# Side-chain changes in a minibinder against nucleoside diphosphate kinase

The target was nucleoside diphosphate kinase from Dehalococcoides mccartyi.

Target sequence: MERTLLLVKPDGVNRGLSGEILGRMEKLGLKLIGLRMLQMDAVLADKHYAPHRARPFFKDLVTYITSGPITAAVFEGENAVEKMRKAMGATDPAKSEKGTVRGDLGIDIEQNTVHGSDSAENAKHEISLFFSESELVNYDRR

Starting minibinder sequence: SAIRKIIRSIRLGQGDPDFEKDLPDHLETFKKMFEKVKGDISEEAAEEIEKLFEEIEKNPKNYEKKVDRISEILEEELNQ

Modelled complex:
């Protein structure tokens, strides 16, 4: 079973969208196995955005993701990474299809509501930043 | 400001793992936003930004430094 990370970004949390977004992911048949709400600090944000650390926009990314609380969740299922990313829609909400998270609920490129891991390898790394193994659960999903 | 919005869109958009894949759509959006503010910046800055957009369209594989330069020019104009 493949795992992936979902983040509901500050613009999604401050609009009260975490529940609807989590519900959409469960309706794909993905199993929710970890869930927490947190205020990211600069240390965690630095680790999450480490691939961009040398880029001129790195500080802007850190500033944005730390601007308010986020909802972090781990989903598990067949092709979880691809299924979640298709359900999220395109990076730019204005270009996202109706029925996707960003197409229905997103604001713009700057405030595009959600993050989903882009590969199983990156998902493994990203999950470890937000969750310990004891914070991930196992159960049978119908 | 509208100029600040373009800068944040360029900078924050690049944090998305799909940014490069979606680059043509992003350029279209950035160009539309730029056209709304073009009269608010120097003619020299506007010409350089237009040239950068054209260069990215011709060779998208080298886009990163050029989009960063677009946001830098806009920020320099705000600090005038």
């Amino acid at each position: 079973m493949e795992r992936t990370l979902l983040l509901v970004k500050p613009d999604g949390v401050n609009r009260g969208l975490s529940g609807e977004i989590l519900g959409r992911m469960e309706k794909l048949g993905l199993k929710l196995i970890g869930l927490r709400m947190l205020q990211m600090d600069a240390v965690l944000a630095d680790k999450h955005y480490a691939p961009h650390r040398a880029r001129p926009f790195f500080k802007d990314l850190v500033t944005y993701i730390t601007s308010g609380p986020i909802t972090a969740a781990v989903f598990e299922g067949e092709n979880a990474v691809e299924k979640m990313r298709k359900a999220m829609g395109a990076t730019d909400p204005a270009k996202s299809e109706k029925g996707t998270v960003r197409g229905d609920l997103g604001i713009d490129i700057e405030q595009n509501t959600v993050h989903g891991s882009d590969s199983a390898e990156n998902a493994k790394h990203e999950i470890s930043l937000f969750f310990s193994e004891s914070e991930l659960v196992n159960y049978d999903r119908r | 400001s509208a100029i600040r919005k373009i800068i944040r869109s360029i900078r924050l958009g690049q944090g998305d793992p799909d940014f490069e894949k979606d680059l043509p759509d992003h350029l279209e959006t950035f160009k539309k936003m730029f056209e709304k503010v073009k009269g608010d910046i120097s003619e020299e800055a506007a010409e350089e930004i237009e040239k950068l957009f054209e260069e990215i369209e011709k060779n998208p594989k080298n886009y990163e430094k050029k989009v960063d330069r677009i946001s830098e020019i806009l920020e320099e104009e705000l600090n005038q």

All structures and effects on binding described here were predicted by computation, and none was measured.

## D to H at position 18, F to Y at position 30 and E to Q at position 64

These changes left a far weaker predicted binder than the starting design, which remained the template. In the binder's loop, H18 replaced a salt bridge to target R85 with a hydrogen bond and packing, and in helix 4, Q64 likewise lost the charge pairing with target R55. In helix 2, Y30 only grazed target I109, and binder T29 no longer rested against it. Lost charge attraction may have contributed, but no change was isolated.

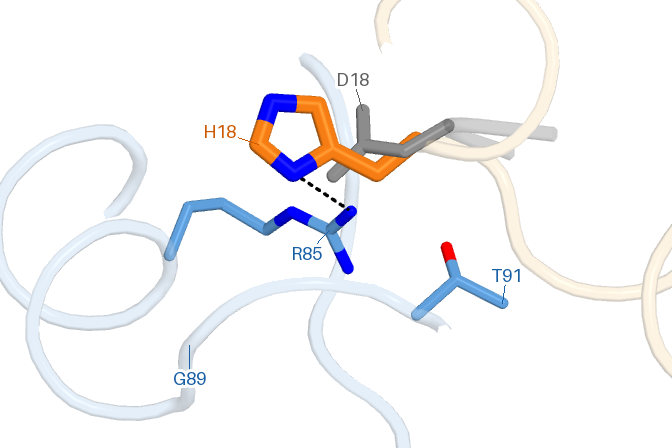
D to H at position 18, with the old side chain in gray, the new one in orange and target R85, G89 and T91 in blue. In every panel, a dashed line is a polar contact in that particular model; some don't hold up in repeat predictions, and the text doesn't count them.

## R to K at position 8, R to Q at position 11 and T to S at position 29

Computed scoring placed this mutant far below the template. In helix 1 of the template, R8 and R11 formed salt bridges with target E110 and D60, respectively, while binder T29 hydrogen-bonded to target D92. The mutant could not be positioned reliably, so the fate of these contacts was unknown.

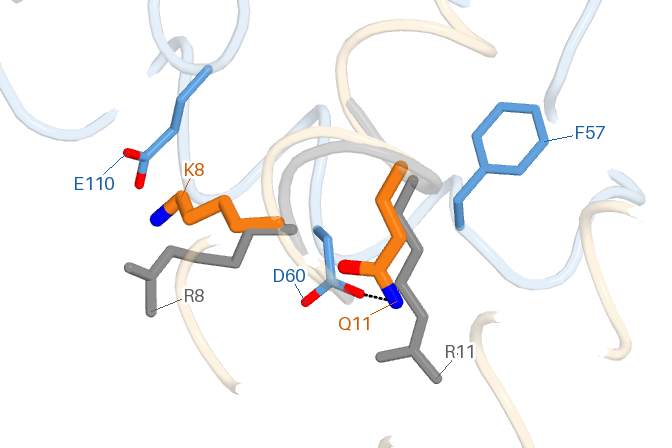
R to Q at position 11 and R to K at position 8, with target F57, D60 and E110.

## D to P at position 16, D to A at position 22 and F to V at position 30

Predicted affinity was greatly diminished by these changes. The template's loop residue D16 engaged target T91, R102 and N112, while its helix 2 residues D22 and F30 met target T91 and I109. The changes removed carboxylates and an aromatic ring, but no dependable complex emerged to show which mattered.

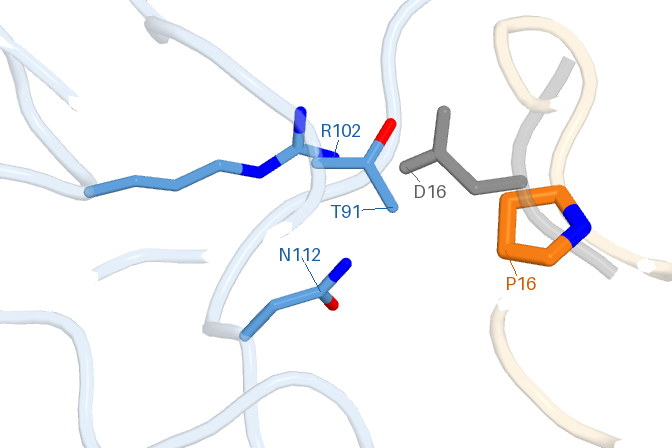
D to P at position 16, with target T91, R102 and N112.

## L to F at position 12

Phenylalanine left the design about as good a predicted binder, and the template was kept. Binder L12, in helix 1, lay against target D60, L61, Y64 and E110, and the ring additionally reached I109. The backbone of binder G15 gained a hydrogen bond to target H52, but binder K5, R11 and D22 lost some contact, perhaps offsetting the gains.

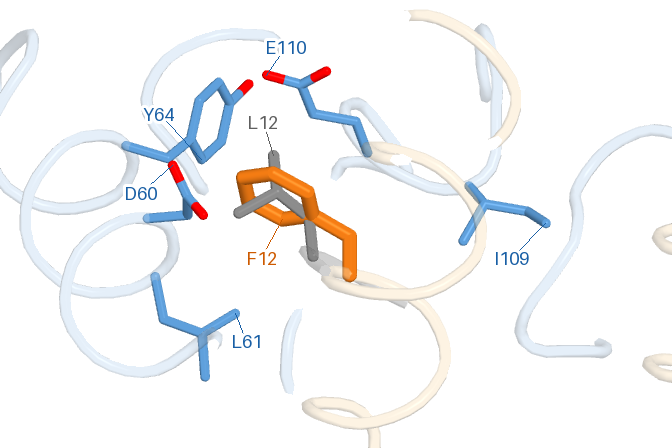
L to F at position 12, with target D60, L61, Y64, I109 and E110.

## D to A at position 16

Modelling placed the alanine mutant below the template. Binder A16 still touched target T91 but gave up the salt bridge to R102 and the hydrogen bonds to T91 and N112. This polar site appeared to reward a carboxylate, which can both pair with a positive charge and accept hydrogen bonds.

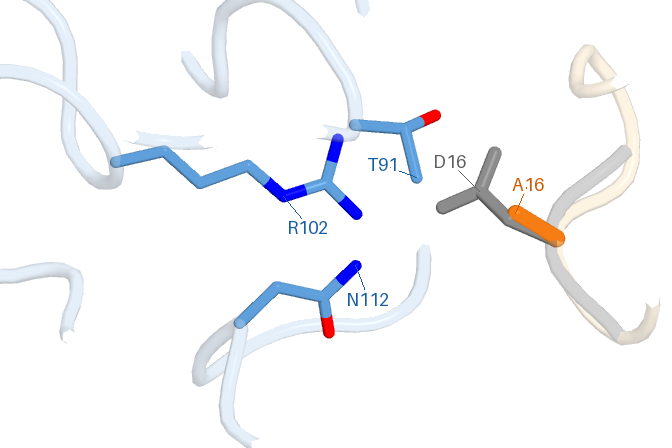
D to A at position 16, with target T91, R102 and N112.

## K to Y at position 5

With tyrosine, predicted affinity was diminished relative to the template. Binder K5, in helix 1, formed salt bridges with target D108 and E110, whereas Y5 packed and hydrogen-bonded only with D108. A neutral ring probably complemented this acidic patch less well than a positive charge.

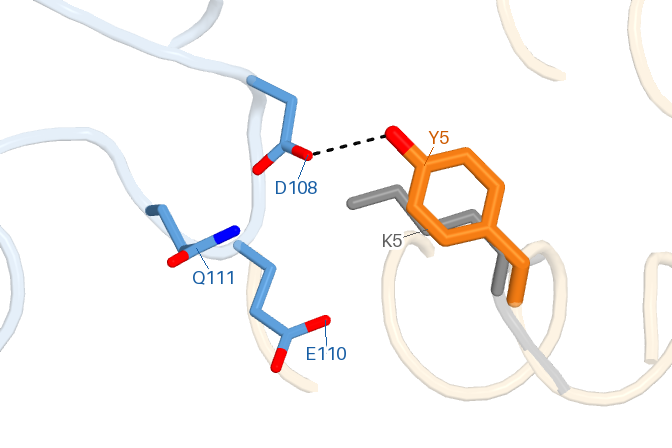
K to Y at position 5, with target D108, E110 and Q111.

## D to G at position 16, P to A at position 17 and D to E at position 68

This combination left a much weaker predicted binder. Binder G16 had no persistent contact, A17 still touched target D118, and E68 in helix 4 stayed against target P56 without the salt bridge to R55. Binder Q14 and D22 lost their hydrogen bonds to the target, although G15 gained one to target H52. Missing polar contacts and a more flexible loop could both have contributed.

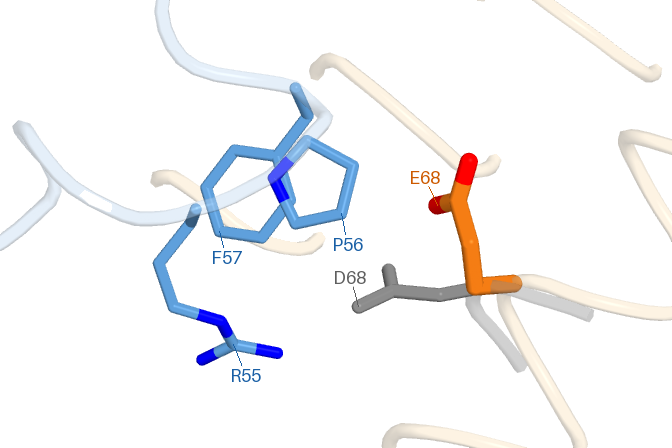
D to E at position 68, with target R55, P56 and F57.

## G to F at position 15

The prediction put the phenylalanine mutant far below the template. Binder G15, at the end of helix 1, only brushed the target, whereas F15 pressed against target H52, R55, F57 and L61. Binder D68 gained contact with target F57, but binder K5, R11 and Q14 lost interactions with target E110, D60 and F57, respectively. The added bulk may have disturbed the seating of the helix.

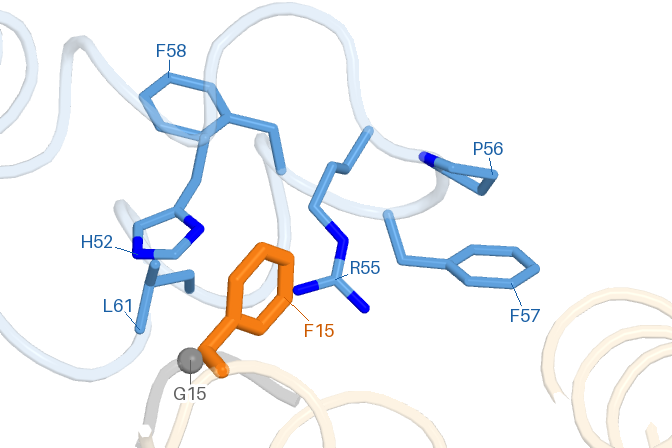
G to F at position 15, with target H52, R55, F57 and L61.

## Q to N at position 14

Expected affinity was sharply diminished with asparagine. Binder Q14, in helix 1, hydrogen-bonded to target R55 and lay against F57. Asparagine retained the amide on a shorter side chain, so reach may have mattered, although the mutant's placement was too uncertain to confirm this.

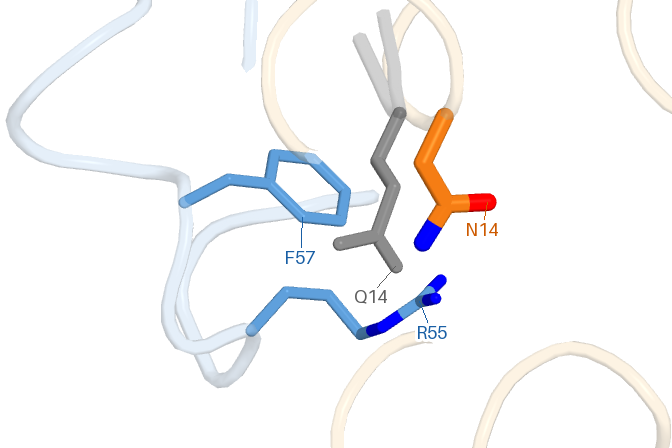
Q to N at position 14, with target R55 and F57.

## P to R at position 17

Arginine left the design a weaker predicted binder. Binder R17 kept the contact with target D118 and added packing against H115 and a salt bridge to E126. These gains did not explain the decline; proline may have helped by restraining the loop.

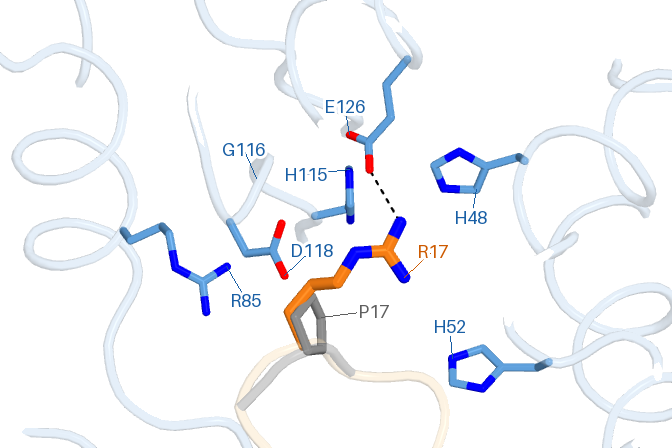
P to R at position 17, with target H115, D118 and E126.

## R to S at position 8, Q to L at position 14 and P to Y at position 17

Computed scoring placed this mutant far beneath the template. The replaced binder residues had contacted target E110 (position 8), R55 and F57 (position 14), and D118 (position 17). No trustworthy binding geometry was obtained, and the loss could not be assigned to any one change.

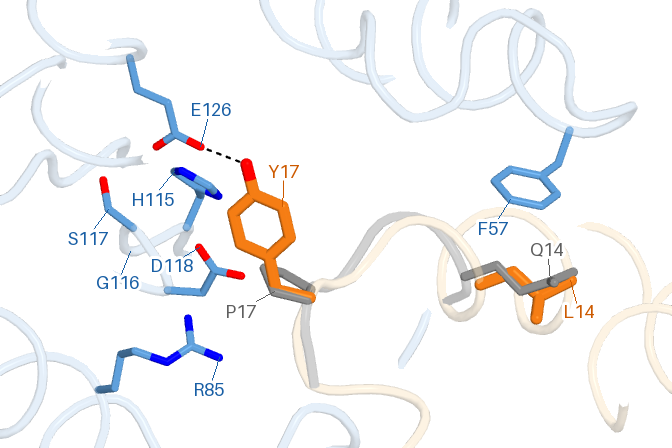
P to Y at position 17 and Q to L at position 14, with target F57, R85, H115 and D118.

## D to E at position 16

With glutamate, predicted affinity improved, and this mutant became the template. Binder E16 kept the salt bridge to target R102, the hydrogen bond to N112 and the packing against T91, and added a salt bridge to target K9. The extra methylene apparently let the carboxylate reach both basic residues, outweighing the loss of hydrogen bonds from binder positions 16 and 22 to target T91.

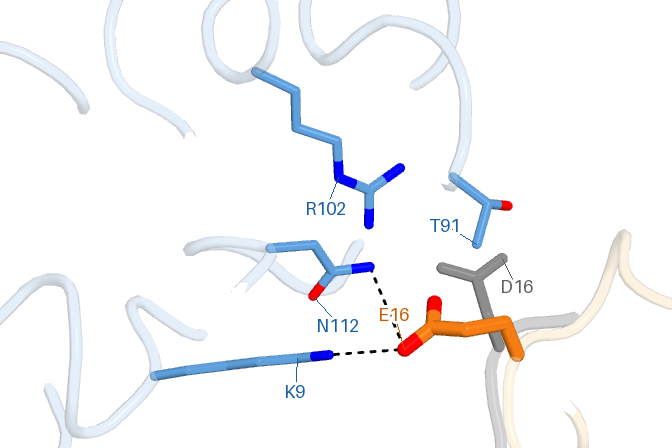
D to E at position 16, with target K9, T91, R102 and N112.

## P to I at position 17

Isoleucine left a far weaker predicted binder than the new template. Like proline, it rested against target D118, so the contacts offered no explanation. Together with the arginine result, this suggested that the loop benefited from proline's constrained backbone.

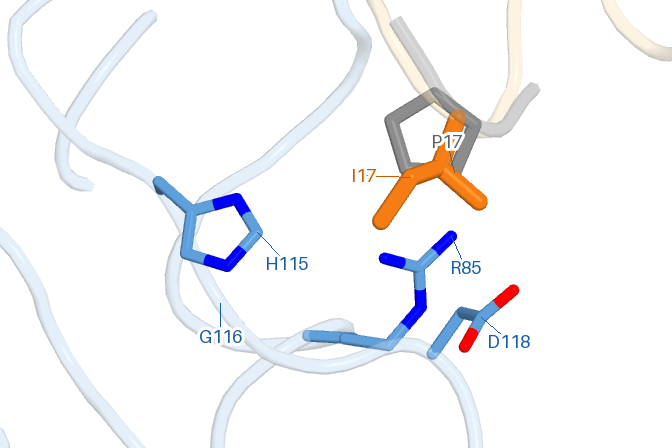
P to I at position 17, with target R85, H115, G116 and D118.

## R to K at position 8, L to Q at position 12 and D to L at position 68

Modelling ranked this combination far below the template. Binder K8 and L68 kept their packing but lost the salt bridges to target E110 and R55, respectively. Binder Q12 hydrogen-bonded to the backbone of target D60 but no longer touched Y64. Elsewhere in the binder, K5 lost its salt bridges and Q14 its hydrogen bond, while S9 gained contact with target I109. The widespread loss of charge pairing was a plausible cause.

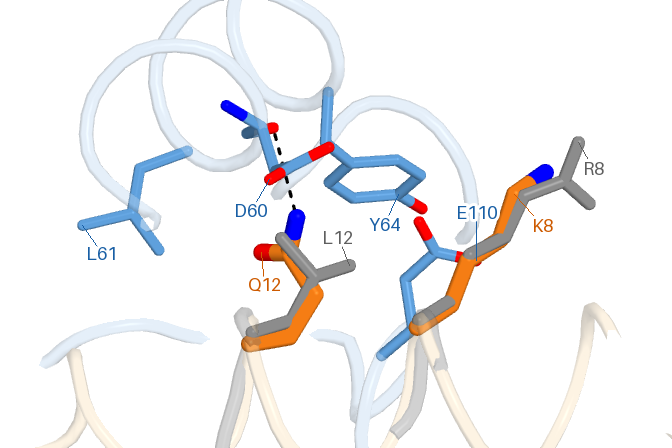
L to Q at position 12 and R to K at position 8, with target D60, L61, Y64 and E110.

## P to A at position 24

Predicted affinity was essentially retained with alanine, and the change was not carried forward. Neither residue at this helix 2 position made lasting contact with the target, which probably explained the tolerance.

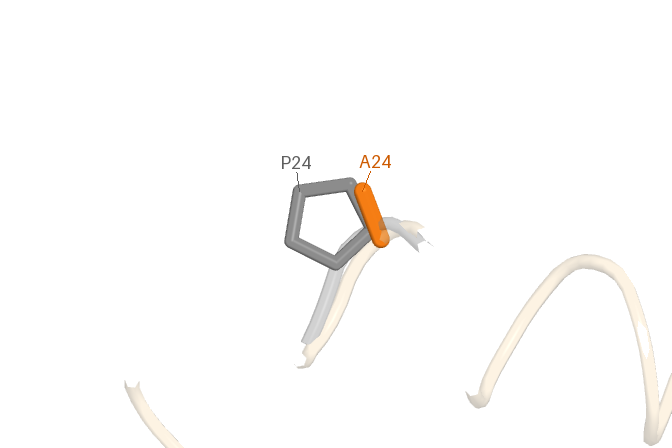
P to A at position 24, with no target residue near enough to draw.

## Q to Y at position 14, D to E at position 18 and D to Y at position 25

These changes left a much weaker predicted binder. In the template, Q14 met target R55 and F57, D18 paired with target R85, and D25 in helix 2 only skimmed target K95. The mutant had no reliable modelled orientation, leaving the cause unresolved.

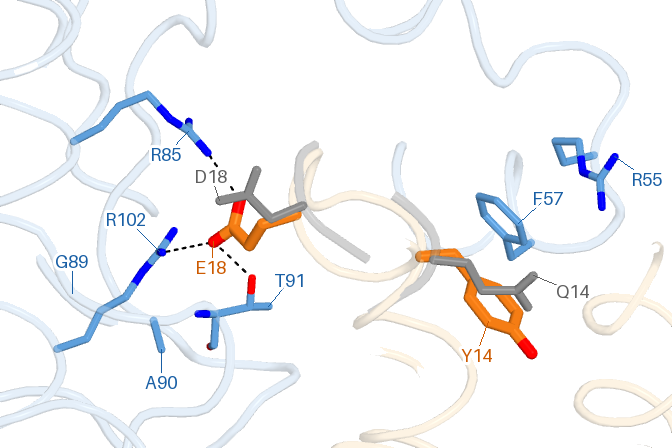
D to E at position 18 and Q to Y at position 14, with target R55, F57 and R85.

## D to E at position 22, D to G at position 25 and E to D at position 28

Computed scoring placed this helix 2 mutant above the template, which it replaced. Whereas binder D22 had scarcely reached target T91, E22 hydrogen-bonded to its backbone and side chain. Binder G25 remained marginal to target K95, and binder D28 preserved the salt bridge to it. The longer acid at position 22 may have supplied the gain, but it was not tested alone. Binder Q14 meanwhile lost its hydrogen bond to target R55.

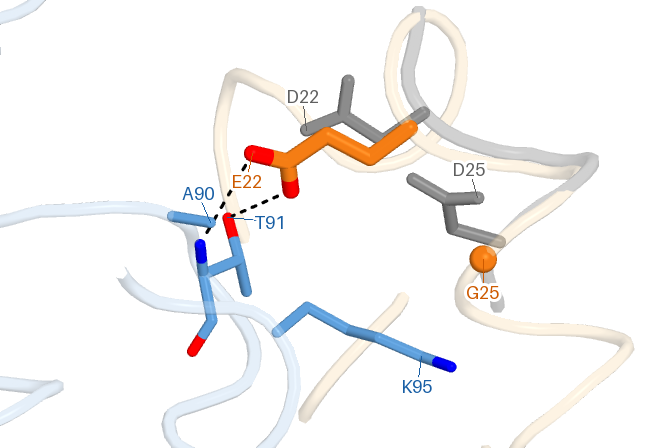
D to E at position 22 and D to G at position 25, with target A90, T91 and K95.

## E to K at position 47

Expected affinity was roughly retained with lysine, and the template stood. This helix 3 position had no stable target contact before or after, consistent with its indifference to charge reversal.

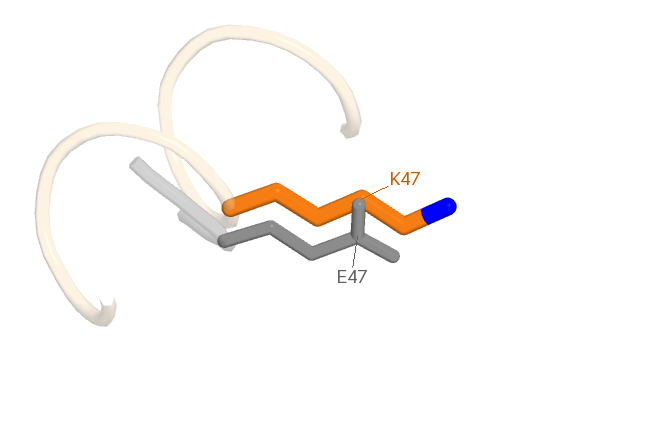
E to K at position 47, with no target residue close enough to show.

## A to K at position 2, R to Y at position 11 and E to D at position 16

This set left a far weaker predicted binder. Position 2, in helix 1, stayed out of the interface. Binder Y11 lay against target F57 and D60 without the former salt bridge, and binder D16 regained a hydrogen bond to target T91 but lost the pairing with K9. Binder Q14 and E22 gained contacts, while G15 and H26 lost those with target H52 and I109. Reversing the earlier gain at position 16 probably contributed, as might the lost charge at position 11.

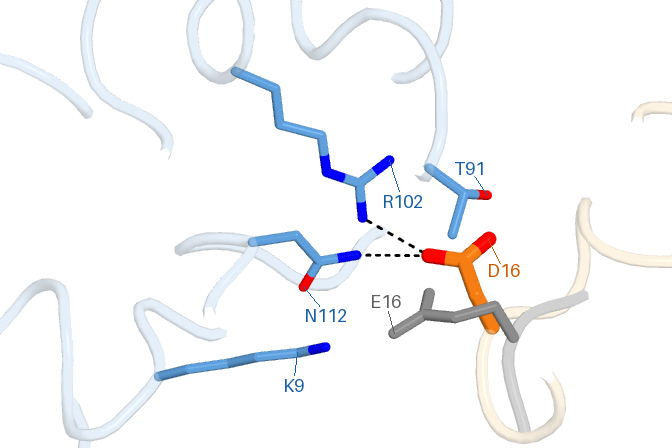
E to D at position 16, with target K9, T91, R102 and N112.

## The final design and the target's preferences

The best design carried D to E at positions 16 and 22, D to G at position 25 and E to D at position 28. It was predicted to bind far better than the starting design, with a confidently modelled interface.

Final sequence: SAIRKIIRSIRLGQGEPDFEKELPGHLDTFKKMFEKVKGDISEEAAEEIEKLFEEIEKNPKNYEKKVDRISEILEEELNQ

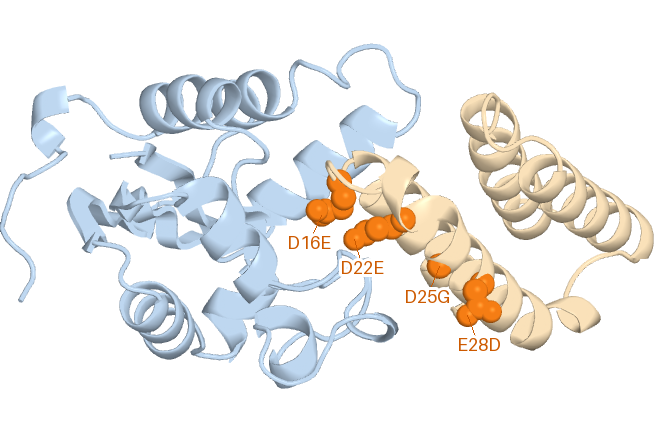
The final complex, with the target in pale blue, the binder in pale orange and side chains differing from the start as orange spheres.

The predictions favored charges matched to each patch of the target. In helix 1, that meant basic K5 and R8 at the acidic patch of target D108 and E110, and binder R11 opposite target D60. Elsewhere it meant acids: binder E16 reaching target K9 and R102, binder D18 and D28 opposite target R85 and K95, and binder E64 and D68 around target R55. Single changes supported this at positions 5 and 16; the other pairings, like that of binder E22 with target T91, rested on contacts and combined changes.

The favored designs also placed leucine or phenylalanine at position 12 against target L61 and Y64, kept binder F30 against target I109, and preserved Q14, a small G15 and a constrained P17 where helix 1 entered the loop. The predictions argued against removing paired charges, shortening position 14 or 16, adding bulk at position 15 or replacing the proline at position 17, even when the replacement made additional contacts.